# A minibinder against a Streptomyces response regulator

The starting design is an 89-residue helical minibinder that rests its helices 1 and 3 against a response regulator from Streptomyces. All structures and outcomes here come from computed predictions of the interface, not from measurements.

Target sequence: MDEKPHPRRSGKSVRVLLAEEQGTSGGLALLLGLEADMTVVAQVAASDAIIDSALVTRPDVALLDCELPGLGGPEAAALLRDEVPDCRVLILTTYARPGALRRAMEAGAAGFLVKDGPVEELADSIRRVLRGETVVDPALAAAAARTEPSPPDVRAARREGSAPG

Starting binder: SERRKLIRVARQFLDIAEEVAREARRKGVLAVEVIREDAPPSLYRAYLKFYERLRRLDEEAHEAFERAFESKGDPSELEEIRRRVDELE

Residues belong to the binder unless marked as the target's. On helix 1, Q12, F13 and I16 gather around target L30, V9 lies against target G33 and L34, and K5 hydrogen-bonds to target M38 and T39.

On helix 3, S42 and L43 hydrogen-bond to the backbone of target G26, and A46 covers target L30 and L31. K49 forms a salt bridge with target E120, while R45 and R53 reach backbone groups at target G117 and L34, respectively.

## The helices around target L30 and L31

Round 1 combines E2I and Q12Y on helix 1. E2 has no lasting target contact, while Q12 leans on target L30. The pair is predicted to weaken binding, and no reliable bound arrangement emerges. A rigid tyrosine ring may fit poorly where flexible glutamine sits, though E2I could also contribute.

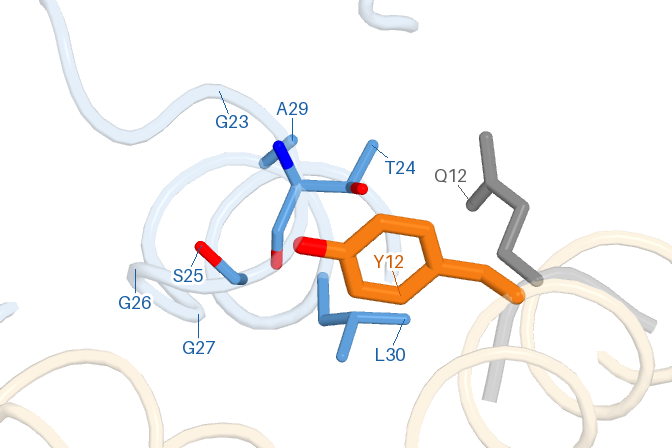
Q12Y overlaid on the earlier pose, with the old side chain gray, the new one orange, and target residues including G26 and L30 blue. Each close-up shows one of several predicted models, with close polar atoms joined by dashes; the discussion ignores those that don't recur across predictions.

Round 2 tries R45Q and E70G. R45 touches target L31 and hydrogen-bonds to the target G117 backbone, whereas E70 lies off the interface on helix 4. This variant is predicted to bind more tightly and becomes the best design so far. Q45 keeps the packing without the hydrogen bond, S42 gains contact with target L28, and K5 loses its bond to target T39. A shorter, neutral side chain may sit more comfortably beside target L31, but its effect cannot be separated from that of E70G.

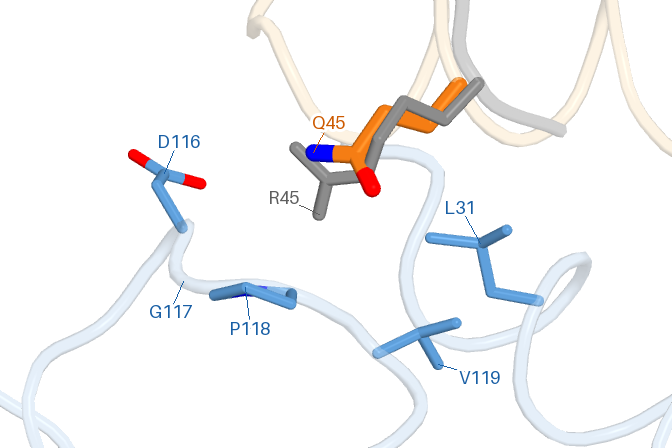
R45Q beside target L31 and D116 through V119.

Round 3 introduces F13L, at a contact with target L30, and P40L, at a loop residue that grazes target S25. The combination is computed to be strongly unfavorable. The binder has no dependable placement, perhaps because it gives up both a broad aromatic surface and proline's restraint on the loop.

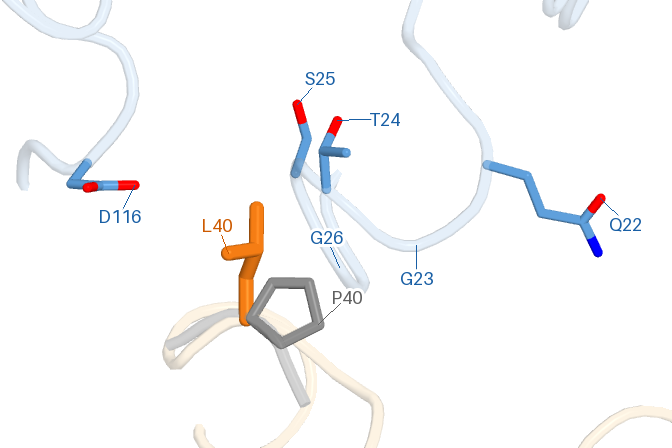
P40L near target Q22 through G26 and D116.

Round 4 makes V9L alone, where valine meets target G33 and L34. The variant is predicted to bind much more weakly. There is no trustworthy pose to inspect, but the longer leucine may be hard to accommodate in this version of the binder.

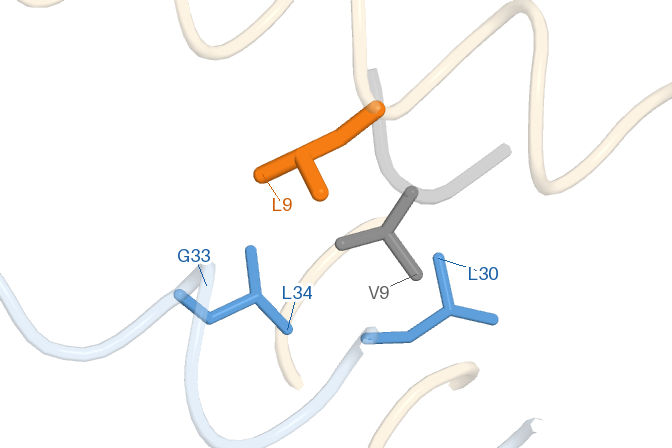
V9L with target L30, G33 and L34.

Round 5 pairs I16L with K49Y. I16 touches target L30, and K49 lies along target L31 and V119 while pairing with target E120. Together they are computed to be unfavorable. L16 reaches target G26 and L30, and Y49 settles on target L34 without the salt bridge. P41 and S42 gain contacts, while K5 and R53 lose some. Losing the charge pair is a plausible cost, although neither substitution is tested separately.

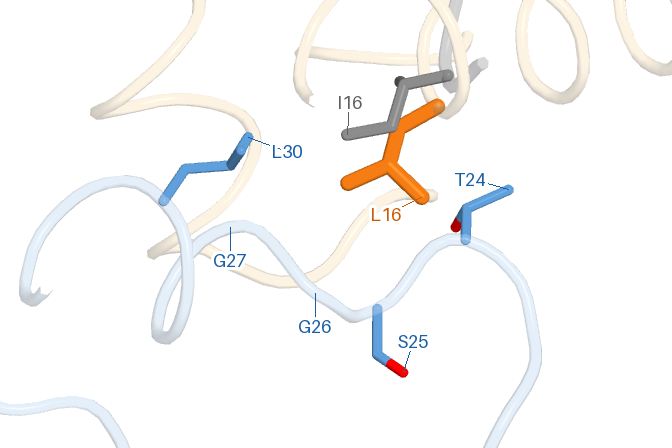
I16L beside target T24 through G27 and L30.

## The rim and its backbone contacts

Round 6 brings in E19A on helix 1 and P41Y at the start of helix 3. E19 has no regular target partner, and P41 only brushes target D116. The predicted effect is a large weakening of binding, with no clear docking position. Proline often suits the first turn of a helix, so a bulky replacement might disturb the neighboring S42 and L43.

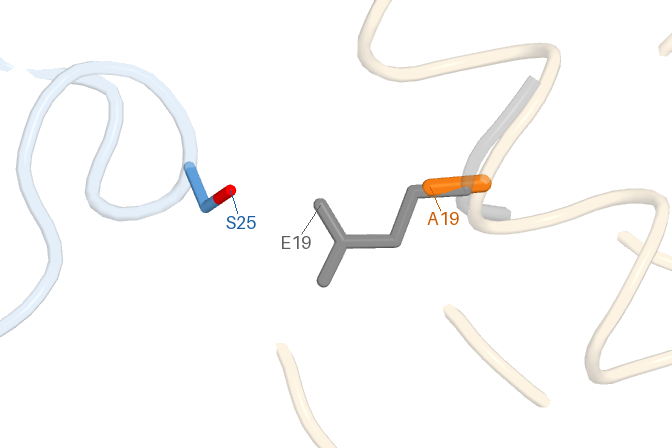
E19A overlaid on the earlier pose, near target S25.

In round 7, K5W accompanies F13I. K5 hydrogen-bonds to the backbone of target E35 and M38 and touches target A36, while F13 rests on target L30. This design is predicted to bind far more weakly and cannot be placed with confidence. Tryptophan probably cannot reproduce the way lysine's amino group serves several carbonyls, and isoleucine may cover target L30 poorly.

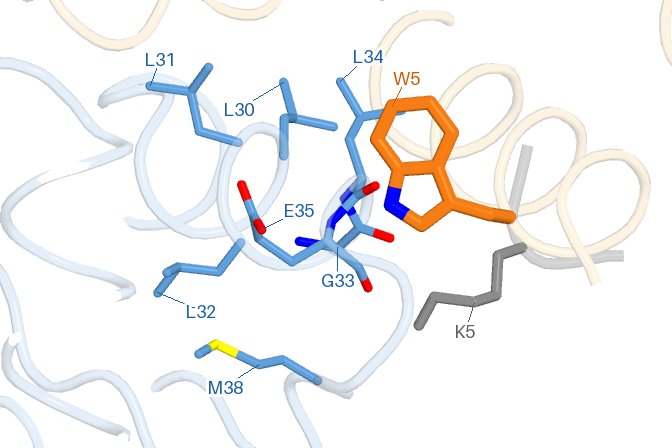
K5W overlaid on the earlier pose, with target L30 through E35 and M38.

Round 8 changes the same lysine with K5Y and adds Q45N, shortening the side chain against target L31. These substitutions are computed to be highly unfavorable. The pose is uncertain, so the explanation is tentative: tyrosine may forfeit lysine's backbone bonds, and asparagine may fall short of target L31.

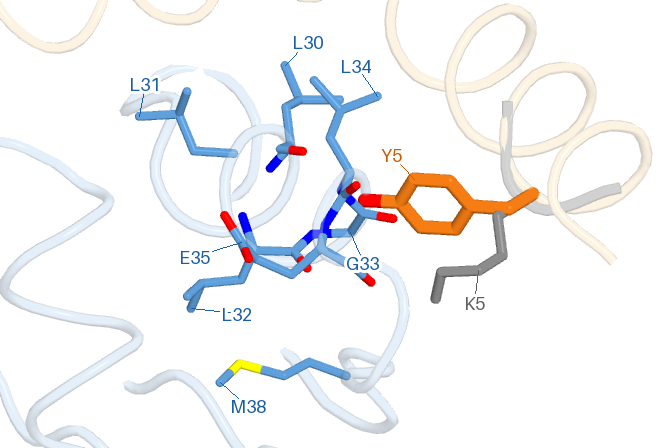
K5Y superimposed on the earlier pose, near target G33, L34, E35 and M38.

Round 9 combines P40L with L43K. P40 skims target S25, and L43 lies over target G27. Much weaker binding is predicted, without a convincing complex. Glycine leaves the target backbone exposed to close packing, which probably suits leucine better than a charged lysine, though P40L could also account for the loss. The round 2 design remains the best so far.

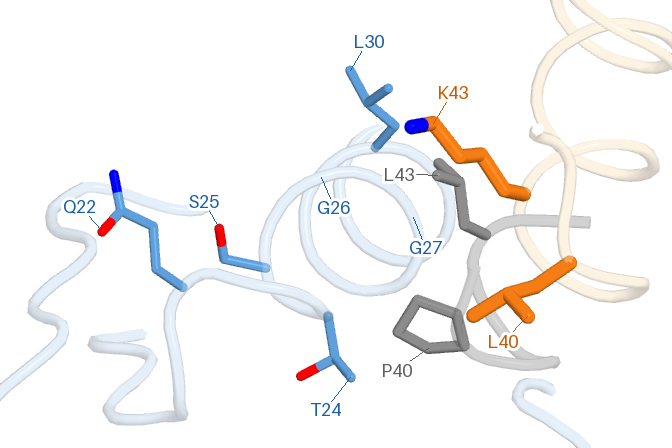
L43K and P40L near target T24 through G27 and L30.

## The scaffold and the loop near target S25

Round 10 makes only E79A, on helix 5, where the glutamate has no persistent target contact. The substitution is predicted to strengthen binding and is carried forward. A79 also stays off the target, and the contacts do not explain the gain. Alanine's preference for helices may help the fold.

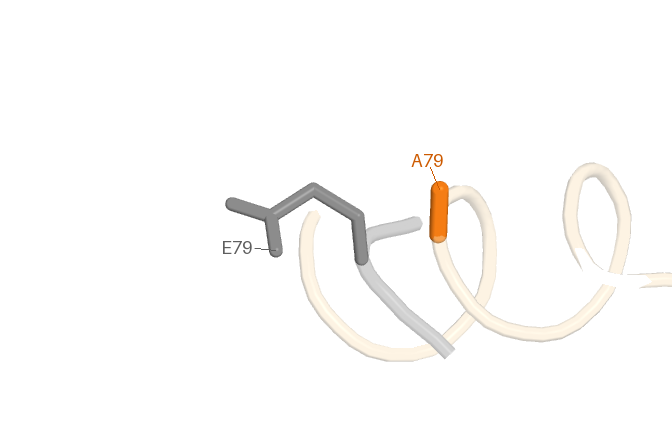
E79A, with no target residue close enough to draw.

Round 11 tests Y51R on helix 3 and K72G in a loop, neither at a position that engages the target. The result is computed to be very unfavorable. The new residues also stay clear, yet Q12, I16 and P40 lose contact with target L30, T24 and G26, respectively, while A46 gains target G27. This suggests that a change within the binder shifts its binding face.

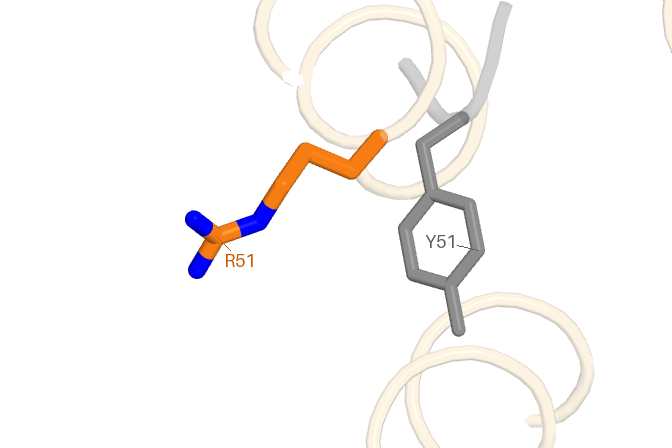
Y51R, with no target residue within drawing range.

Round 12 places A39H in the loop before helix 3, where alanine makes no sustained target contact. The variant is predicted to bind more weakly. H39 merely grazes target S25. V9 and K49 gain packing, but K5, Q12 and P40 lose theirs on target A36, L30 and G26, respectively. The larger side chain may nudge the binder aside while offering little itself.

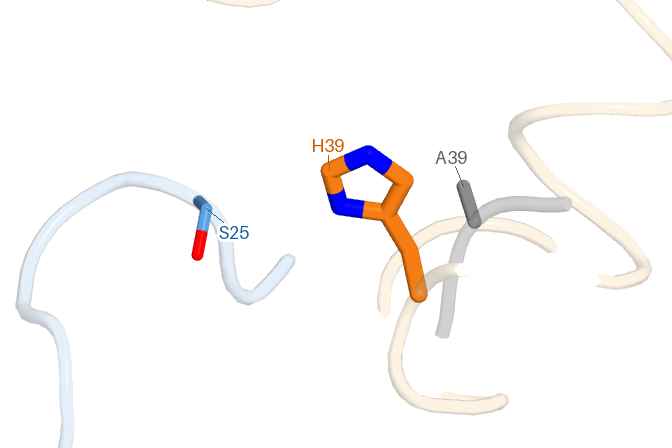
A39H next to target S25.

## The patch at target L34 and the supporting helices

Round 13 applies V9L to the best design so far, which now includes E79A and has V9 against target L34. The substitution is predicted to weaken binding sharply. As in round 4, no reliable pose appears, so E79A does not seem to help accommodate leucine.

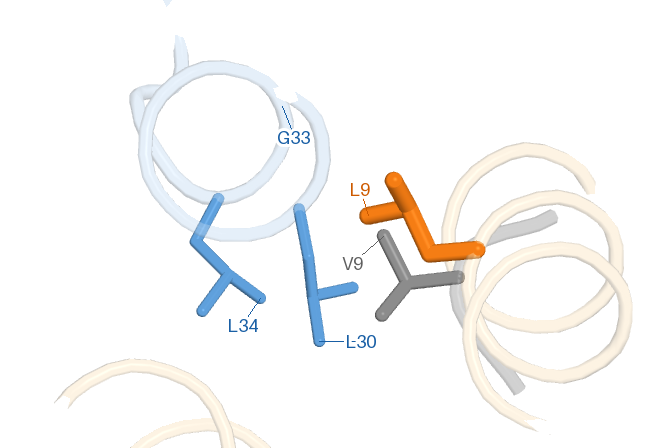
V9L alongside target L30, G33 and L34.

Round 14 couples V9L, at that same contact with target L34, with H62G, off the interface on helix 4. The pair is computed to be favorable, and both substitutions are kept. L9 now spans target L30, G33 and L34, F50 meets target L30 and L34, and Q45 bonds to the target G117 backbone. K5, A46 and K49 each give up some packing.

Only H62G separates this variant from that of round 13, so it makes the difference when leucine is present. Removing the histidine side chain might let the helices adjust so that L9 fits the hydrophobic patch. Whether H62G helps alone is untested.

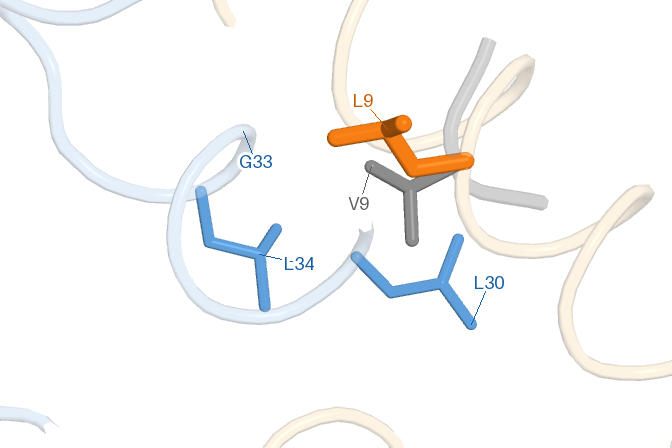
V9L shown with target L30, G33 and L34.

Round 15 joins A21G on helix 1 to A39H, replacing alanines with no steady hold on the target. This design is predicted to bind much more weakly. G21 stays off the target, and H39 again just brushes target S25. A46 and R53 gain contacts, while F50 leaves target L30. Glycine may loosen helix 1, compounding the cost seen earlier for A39H.

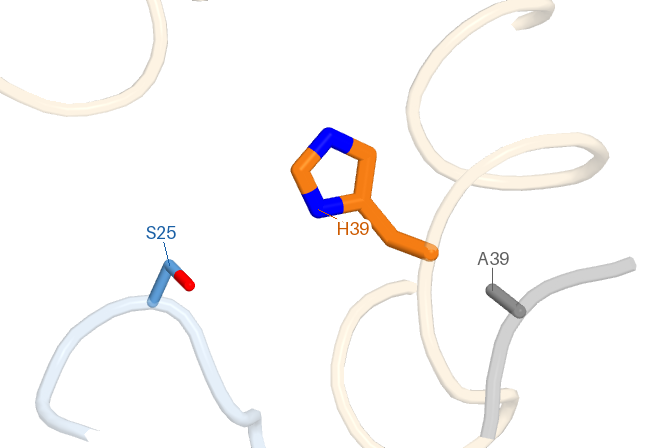
A39H with target S25 nearby.

Round 16 tries F13I and R53E. F13 sits against target L30, and R53 lightly touches target L34. The substitutions are computed to be strongly unfavorable, leaving the bound arrangement unresolved. Loss of the aromatic ring could be responsible, as could a new negative charge facing a site with acidic residues such as target E35 and E120.

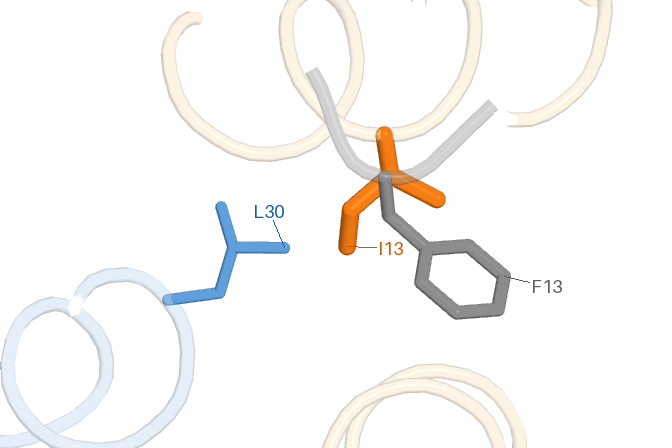
F13I beside target L30.

Round 17 makes I81L and E87A on helix 5, where neither original residue engages the target. Weaker binding is predicted, and the pair is dropped. Neither replacement gains a target contact, so the interface offers no explanation.

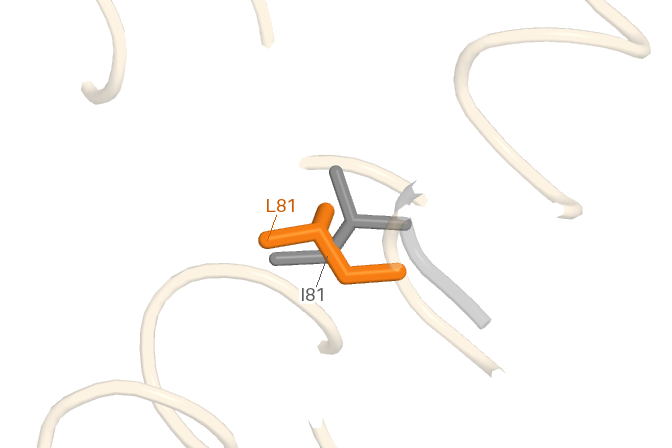
I81L, with no target residue near enough to show.

## The interface as a whole

The best design overall comes from round 14 and carries V9L, R45Q, H62G, E70G and E79A. It is predicted to bind far more tightly than the start, with a confidently modelled interface.

Final binder: SERRKLIRLARQFLDIAEEVAREARRKGVLAVEVIREDAPPSLYQAYLKFYERLRRLDEEAGEAFERAFGSKGDPSELAEIRRRVDELE

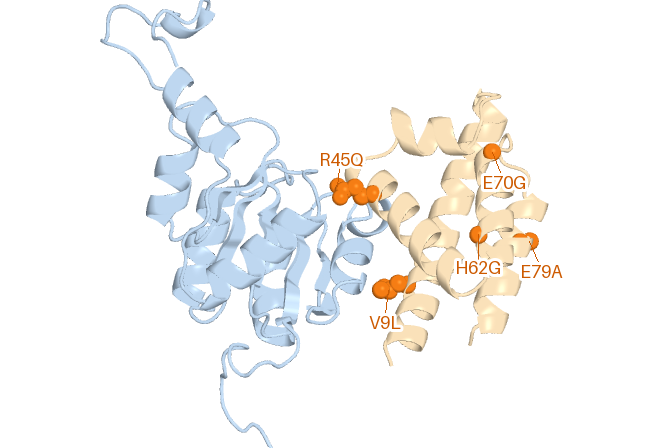
The final complex, with the target pale blue, the binder pale orange and the side chains that differ from the start as orange spheres.

The predictions favor hydrophobic cover over target L30, L31 and L34, supplied by L9, F13, A46 and F50, with Q12 alongside. Leucine at position 9 is favored only together with G62, and valine does better otherwise. Near target G26 and G27, the preferred design keeps a small A39, rigid P40 and P41, a hydrogen-bonding S42 and a nonpolar L43.

At the rim, the predictions favor flexible polar side chains: K5 for the backbone of target G33, E35 and M38, Q45 for the backbone of target G117 and V119, and a positive K49 opposite target E120.

They disfavor histidine at 39. They also disfavor variants with aromatics at 5, 12, 41 or 49, aliphatic replacements for F13, leucine at 40 or lysine at 43, though that evidence comes entirely from paired substitutions. Positions away from the target deserve care too, since they can move predicted binding in either direction.